# Mutating a nanobody against a mycobacterial DUF3060 protein

The site on this DUF3060 domain-containing protein, from an unclassified Mycobacterium, posed a problem of mixed chemistry. Methionine, leucine and aromatic side chains lay among charged groups and glycine-containing loops. A binder had to cover the nonpolar surface without depriving the neighbouring polar groups of hydrogen-bond partners.

Target sequence: MNWSIPCRAVAAGAIAIAFTSAPTGLAKNGDTHVTGEGVEQTVDCNGATLLVDGTRNVVNALGTCWAISVMGSGHTVVADNVIHDITVYGSNESVFFKNGDPVVWDRGRELGMTNRVSHVGS

Starting nanobody (VHH): EVQLVESGGGLVQPGGSLRLSCAASGFISDYDLMSWVRQAPGKGLEWVSYIFQPRGIINYADSVKGRFTISRDNSKNTLYLQMNSLRAEDTASYYCARVPSDPYEPSVWGQGTLVTVSS

A model of the two together, with the target as the first chain:
Amino acid sequence: MNWSIPCRAVAAGAIAIAFTSAPTGLAKNGDTHVTGEGVEQTVDCNGATLLVDGTRNVVNALGTCWAISVMGSGHTVVADNVIHDITVYGSNESVFFKNGDPVVWDRGRELGMTNRVSHVGS
Amino acid sequence: EVQLVESGGGLVQPGGSLRLSCAASGFISDYDLMSWVRQAPGKGLEWVSYIFQPRGIINYADSVKGRFTISRDNSKNTLYLQMNSLRAEDTASYYCARVPSDPYEPSVWGQGTLVTVSS
Repeated sequence: MNWSIPCRAVAAGAIAIAFTSAPTGLAKNGDTHVTGEGVEQTVDCNGATLLVDGTRNVVNALGTCWAISVMGSGHTVVADNVIHDITVYGSNESVFFKNGDPVVWDRGRELGMTNRVSHVGS
Repeated sequence: EVQLVESGGGLVQPGGSLRLSCAASGFISDYDLMSWVRQAPGKGLEWVSYIFQPRGIINYADSVKGRFTISRDNSKNTLYLQMNSLRAEDTASYYCARVPSDPYEPSVWGQGTLVTVSS
């Protein structure tokens, strides 16, 4: 494993600054940000990262996602293809992916929350 | 290396209030997820609340919604949990936790502070 991703590089706040976008939809650097409460959206990851926050959103992620990060609570994400990783931080998140072999980090479980990430038939 | 120290626990009567603090040593990014987790005597971990400031995300377990409030003061590098209308079932050790934005960096836990709600 290449441990060349130091906290400073990831915390290179520039990525997180892009995150301060209030509007839902595409991030400036190619990432797609979905936020809202109880909204159903269909998005195309276009090879980038899907970031989901807010509450109770249903996201249909078409195409290829590099990564998926799910924050907030009660989200359902259905993805066509995920390449690198799926990270869930929240509670009662459900992420279903049809293709790919991503690394799954259930960070919510580290905090006693329940989440589900499942590979489902394509 | 980040260390977390909780304080503010103690004995309180039902219906009372307590404010827990979690002081961090070392750098805590605005983009770290900060959380409160509790463990009642002889039971498993129960998530209480978390805050992720960049998107205004705050969530609570159903058991505490409307009674507990999480907040974070970045200038003091401190996380808070205001607990109102306390009940006997809130008796637990309360832990502060930090989930780094870097998925390869492990989460950090404090040592906990005991809250006892008893008449």

Binding was never measured, and all structures and outcomes here were computed. Residues are numbered sequentially along each chain, not by an antibody scheme. A script chose the mutations, and each candidate was built from and compared with the working design, the best one up to that point.

## D102E and S107N

The complex between the target and this variant was predicted to be less tight than with the working design. In the binder's CDR3, Ser107 had hydrogen-bonded to target Arg107 and Glu110, while Asp102 only grazed the target. The longer amide of asparagine may have fitted poorly in place of the hydroxyl, but the candidate had no reliable pose, and neither mutation was tested alone.

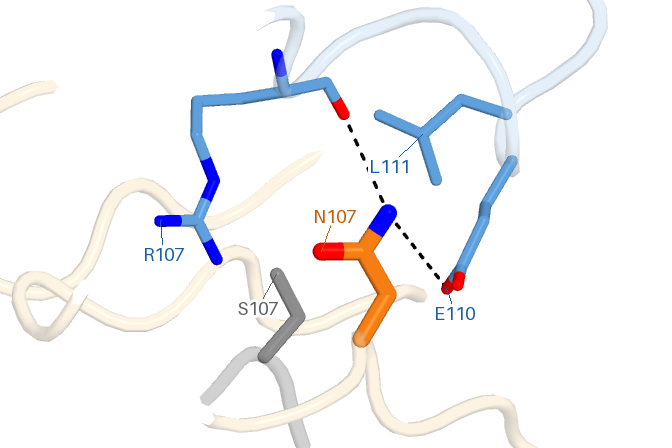
S107N is shown with the old side chain in gray, the new one in orange, and target Arg107, Glu110 and Leu111 in blue. Dashes in these pictures mark polar contacts in a single prediction; the description keeps to bonds found in a majority of the models.

## Y31R, L33R and Y104K

These mutations were predicted to render the binder less potent at binding the target. In CDR1, Leu33 had rested against target Tyr89, while Tyr31 had no steady partner. CDR3 Tyr104 had lain against target Trp3 and Trp105. The variant could not be placed with confidence. Trading a nonpolar contact for a charge at position 33 was one plausible cost.

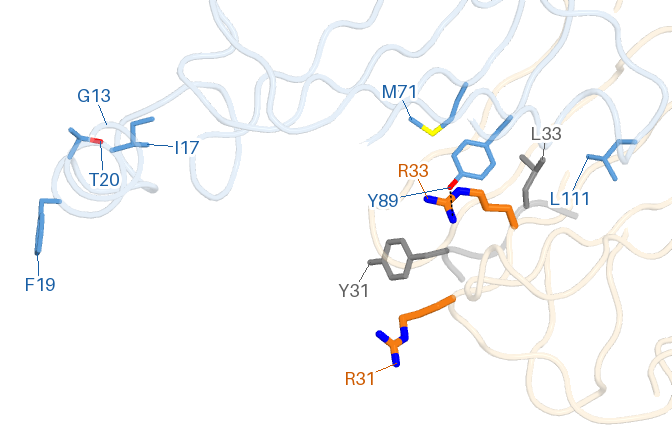
L33R and Y31R are shown with target residues including Phe19, Met71, Tyr89 and Leu111.

## R55G, I57T and Y104N

The binder bearing these mutations underperformed the working design in the prediction. In CDR2, Arg55 had hydrogen-bonded to target His33 and touched Leu51, while Ile57 covered target Asp53 and Met71. All three replacements were smaller, so lost packing was a reasonable explanation, although no dependable pose emerged to confirm it.

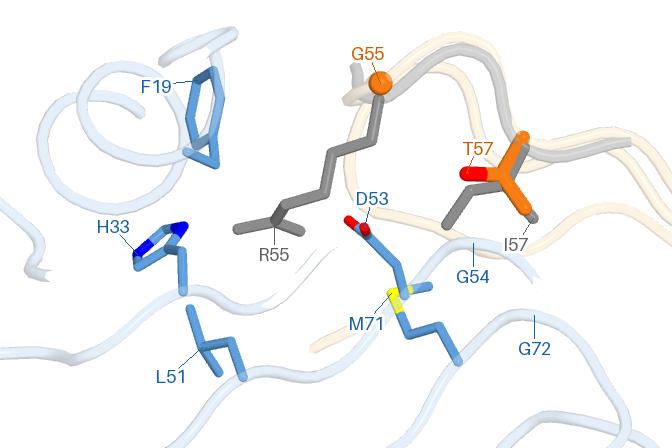
R55G and I57T are overlaid on the working design's pose, near target His33, Leu51, Asp53 and Met71.

## L33A and I57Y

Relative to the working design, this pair made the modelled interaction weaker. Alanine removed most of the binder side chain that had reached target Tyr89, and tyrosine put a large ring where Ile57 had met target Asp53 and Met71. A gap or crowding could have been responsible, but the new pose was too uncertain to tell.

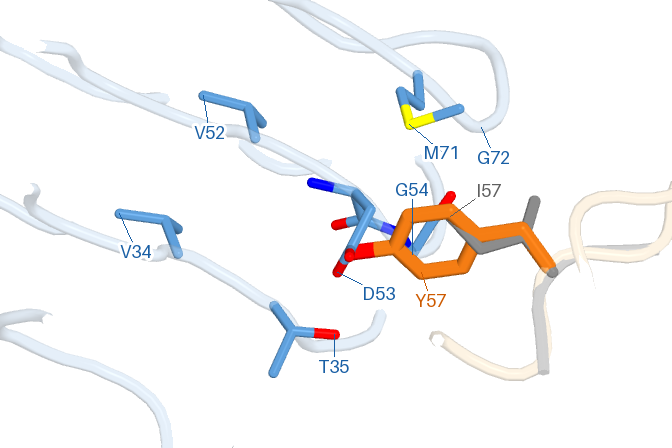
I57Y is overlaid on the working design's pose, near target Asp53, Gly54, Met71 and Gly72.

## L33R, R55K and N59P

In this variant, the binder's predicted hold on the target was far weaker. No convincing pose was found. Arginine again replaced the leucine beside target Tyr89, and proline replaced CDR2 Asn59, which had lain against target Gly72. Proline restricts the backbone and removes its hydrogen-bond donor, so it may have distorted this segment. The effect of R55K could not be separated out.

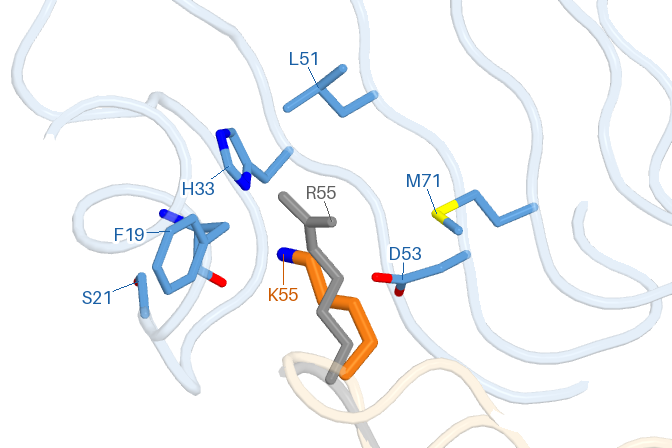
R55K is overlaid on the working design's pose, near target His33, Leu51 and Asp53.

## P100G, Y104K and S107T

In the computation, these CDR3 mutations appeared to boost binding. Binder Pro100 had only brushed target Arg107, whereas Gly100 formed a backbone hydrogen bond to it, perhaps because the loop was more flexible. Binder Lys104 kept the contact with target Trp105 but not Trp3, and Thr107 preserved the hydrogen bonds to target Arg107 and Glu110.

The pose shifted, bringing binder Trp47 against target Leu111 and giving binder Asn59 a hydrogen bond to target Asp53. No single mutation could be credited, and all three entered the working design.

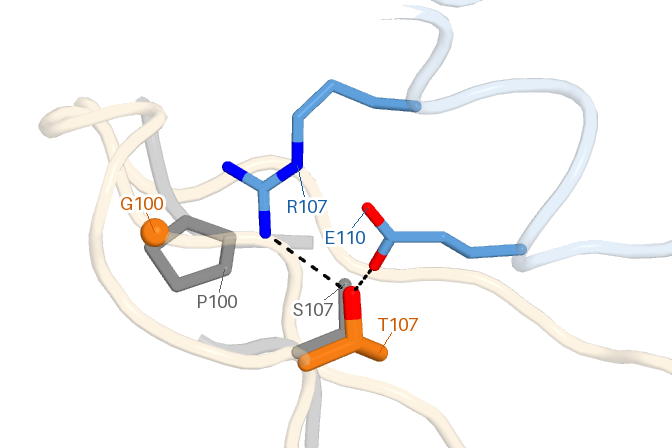
S107T and P100G are shown with target Arg107 and Glu110.

## F52I

The complex with the F52I variant was predicted to be less tight than with the working design. CDR2 Phe52 had packed against target Met71, which isoleucine scarcely reached. The pose shifted, adding contacts with target Gly72 and Leu26 but separating binder Ser35 from target Leu111. Aromatic rings pair well with methionine sulfur, and a smaller branched side chain probably could not substitute.

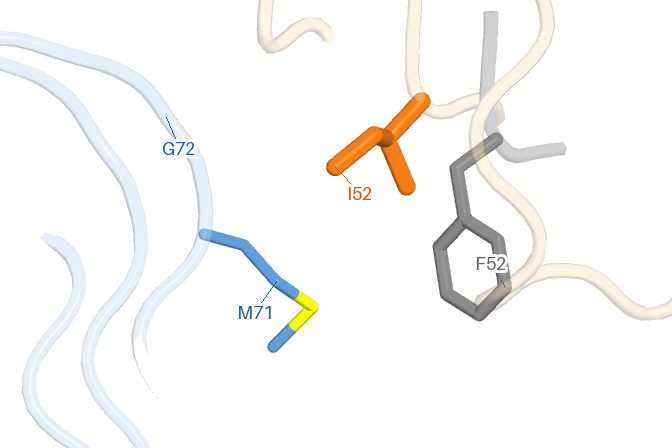
F52I is shown with target Met71 and Gly72.

## P103D

P103D was predicted to make the nanobody a less potent binder. This CDR3 position still touched target Trp105, but binder Trp47 lost its contact with target Leu111. Proline offers a rigid, nonpolar ring to tryptophan, whereas aspartate is costly to remove from water, so the retained contact may have been a poorer one.

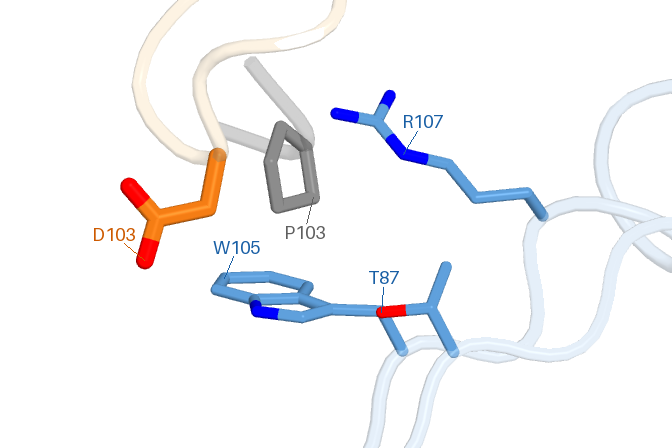
P103D is shown with target Thr87, Trp105 and Arg107.

## Y50K

The binder bearing Y50K fell far short of the working design in the prediction. CDR2 Tyr50 had hydrogen-bonded to the backbone of target Gly72, and the lysine variant had no trustworthy pose. Lysine can also donate hydrogen bonds, but its flexible, charged chain probably suited this position much less than a ring holding a polar group in place.

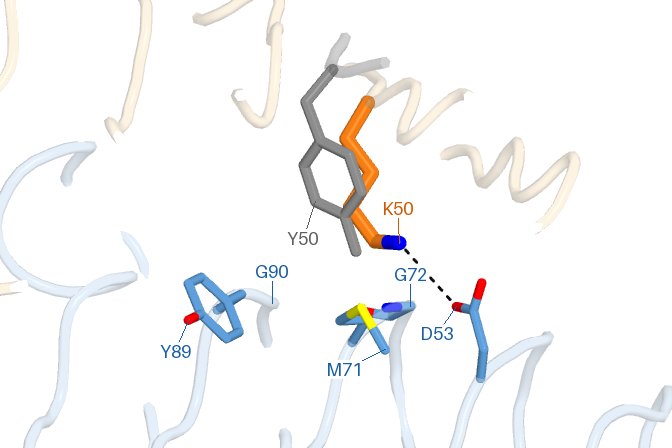
Y50K is shown with target Asp53, Met71, Gly72, Tyr89 and Gly90.

## G100Q

Relative to the working design, G100Q made the modelled interaction neither appreciably stronger nor weaker. Glutamine kept the backbone hydrogen bond to target Arg107, and binder Arg55 regained one to target His33. The main chain appeared to do the work at position 100, with no special need for glycine's flexibility. The working design kept Gly100.

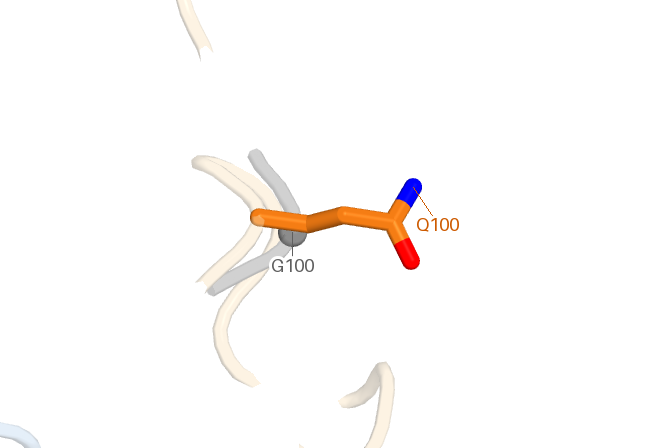
G100Q is shown with no target residue near enough to be drawn.

## F52L, N59V and T107W

In this variant, the binder's computed hold on the target was much weaker. The mutations removed the aromatic ring beside target Met71, the amide that bonded to target Asp53, and the hydroxyl beside target Arg107 and Glu110. Tryptophan also added considerable bulk. Any of these could have contributed, and the pose was unresolved.

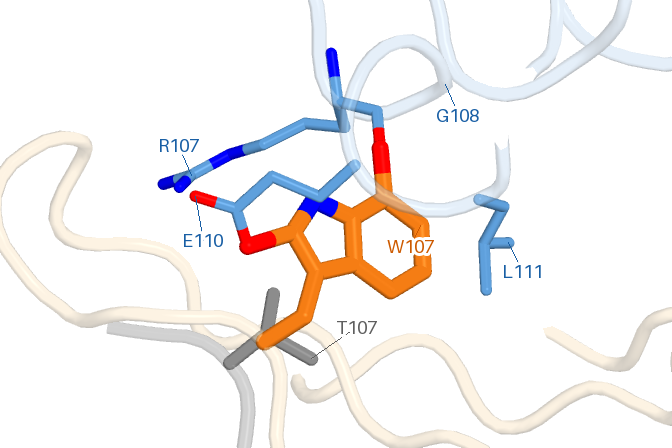
T107W is shown with target Arg107, Gly108, Glu110 and Leu111.

## V99Y and P103H

In the computation, this CDR3 pair appeared to compromise binding severely. Binder Val99 had nestled among target Tyr89, Arg107 and Leu111, while Pro103 lay against target Trp105. Tyrosine may have been too large for the valine's space, and histidine gave up proline's rigidity. Without a reliable pose, neither explanation could be checked.

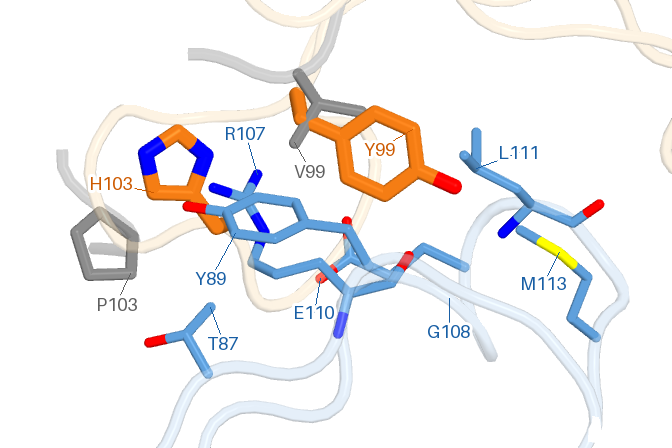
P103H and V99Y are overlaid on the working design's pose, near target Tyr89, Arg107, Glu110 and Leu111.

## Y50H and R55K

The complex with this CDR2 variant was predicted to be far tighter than with the working design. Binder His50 kept the hydrogen bond to the backbone of target Gly72 and also packed against Met71. Binder Lys55 stayed against target Leu51 but gave up arginine's salt bridge to target Asp31 and its contact with His33.

Elsewhere, binder Leu33 reached target Met71 and binder Ile57 reached target His33, while binder Ser35 and Trp47 drew away from target Leu111. The smaller ring may have allowed closer packing around Met71, although neither mutation was isolated. Both were carried forward.

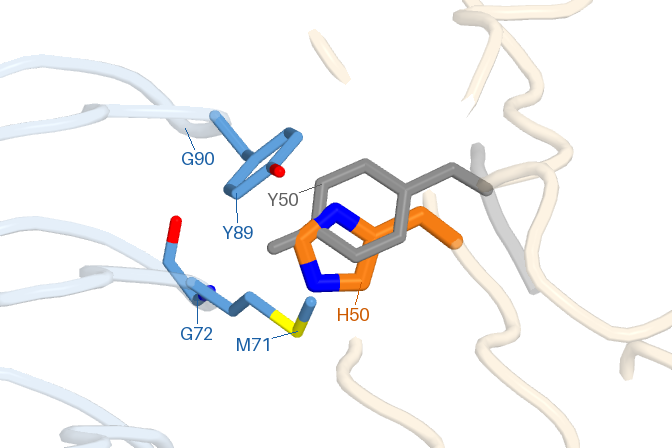
Y50H is shown with target Met71, Gly72, Tyr89 and Gly90.

## T107I

T107I was predicted to render the binder far less potent at binding the target. In the working design, Thr107 hydrogen-bonded to target Glu110 through both backbone and side chain. Isoleucine touched target Glu110 and Leu111 but made neither bond. Covering a carboxylate without giving it a polar partner probably cost more than the new packing returned.

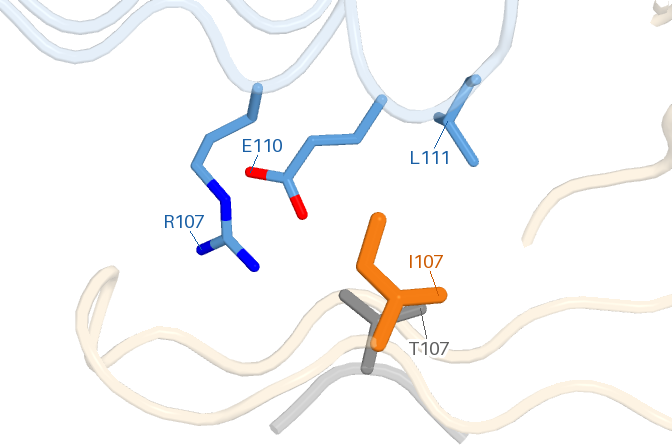
T107I is shown near target Arg107, Glu110 and Leu111, with the old binder overlaid on the new pose.

## F52V and P103W

The binder bearing this pair greatly underperformed the working design in the prediction. Binder Phe52 and Pro103 had contacted target Met71 and Trp105, respectively, and neither replacement found a steady partner. In the shifted pose, binder Leu33 and His50 also lost target Met71, and framework Val37 lost target Leu111. Shrinking one side chain while enlarging the other seemed to disturb the wider fit.

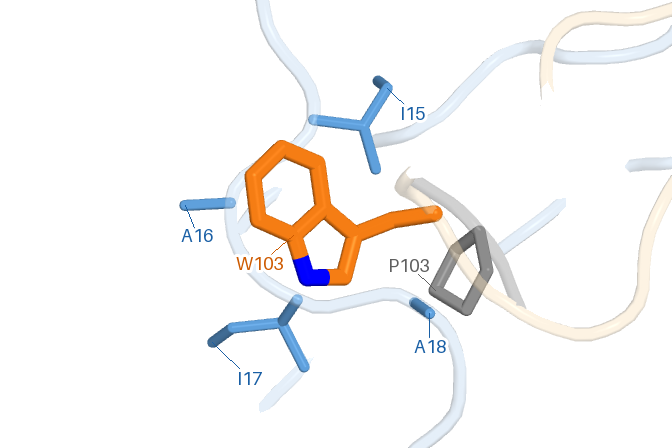
P103W is shown near target Ile15, Ala16, Ile17 and Ala18, with the old binder overlaid on the new pose.

## S35N, K55M and P103G

In this variant, the binder's predicted hold on the target was far weaker. CDR1 Asn35 packed against target Leu111, which serine had only grazed, and binder Met55 kept the contact with target Leu51. However, binder Gly103 merely skimmed target Trp105 and Arg107, and binder Leu33 lost target Met71. Losing the proline ring was a plausible cause, consistent with P103D, but the other mutations may have contributed.

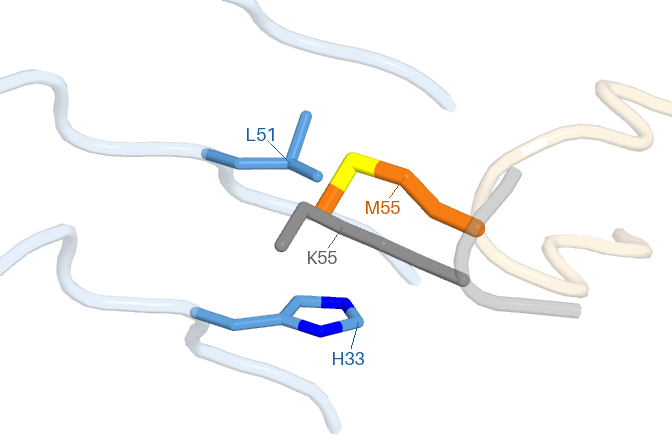
K55M is shown with target His33 and Leu51.

## T107S

In the computation, T107S appeared to boost binding. Serine kept both the backbone and side-chain hydrogen bonds to target Glu110 and also packed against it. Removing threonine's methyl group may have let the residue settle closer. The mutation was kept, restoring the starting residue and suggesting that S107T need not have helped in the candidate that introduced it.

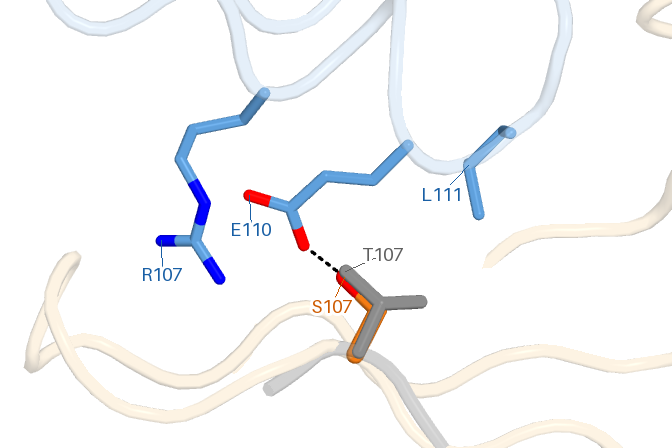
T107S is shown with target Arg107, Glu110 and Leu111.

## The final design: Y50H, R55K, P100G and Y104K

The T107S candidate was the best overall. It had a confidently modelled interface and was predicted to bind far better than the starting nanobody.

Final sequence: EVQLVESGGGLVQPGGSLRLSCAASGFISDYDLMSWVRQAPGKGLEWVSHIFQPKGIINYADSVKGRFTISRDNSKNTLYLQMNSLRAEDTASYYCARVGSDPKEPSVWGQGTLVTVSS

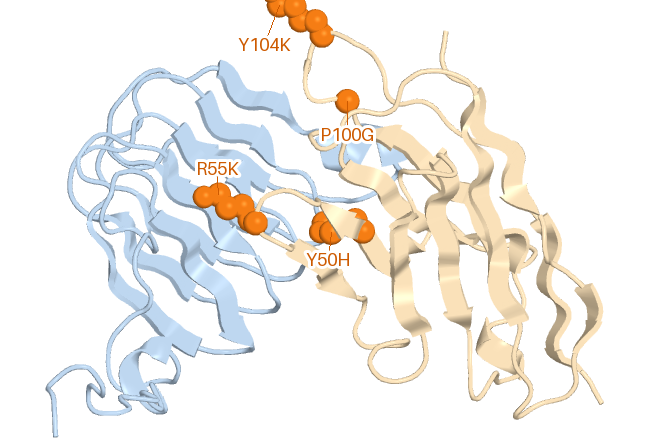
The final complex is shown with the target in pale blue, the binder in pale orange, and side chains that differ from the start as orange spheres.

## What the predictions favored

The predictions favored surrounding target Met71 with binder Leu33, His50, Phe52 and Ile57. Position 52 did best as an aromatic residue. Position 50 suited a ring able to hydrogen-bond to the backbone of target Gly72, with histidine, alongside Lys55, the best tried. Binder Val37, Ala97, Val99 and Trp109 covered target Leu111. Framework Asp62 and Lys65 formed salt bridges with target Arg56 and Glu37, although their value was untested.

In CDR3, the favored features were a compact Val99 against target Tyr89, a rigid Pro103 against target Trp105, and backbone hydrogen bonds from positions 100 and 105 to target Arg107. Position 100 accepted glycine or glutamine. Binder position 107 did best with a small hydroxyl side chain facing target Glu110, preferably serine.

The clearest things to avoid were lysine at binder position 50, loss of the ring at 52, aspartate at 103 and a nonpolar side chain at 107. Replacing Leu33, Ile57, Asn59 or Val99 also accompanied weaker predicted binding, but those mutations were only tried in combination with others.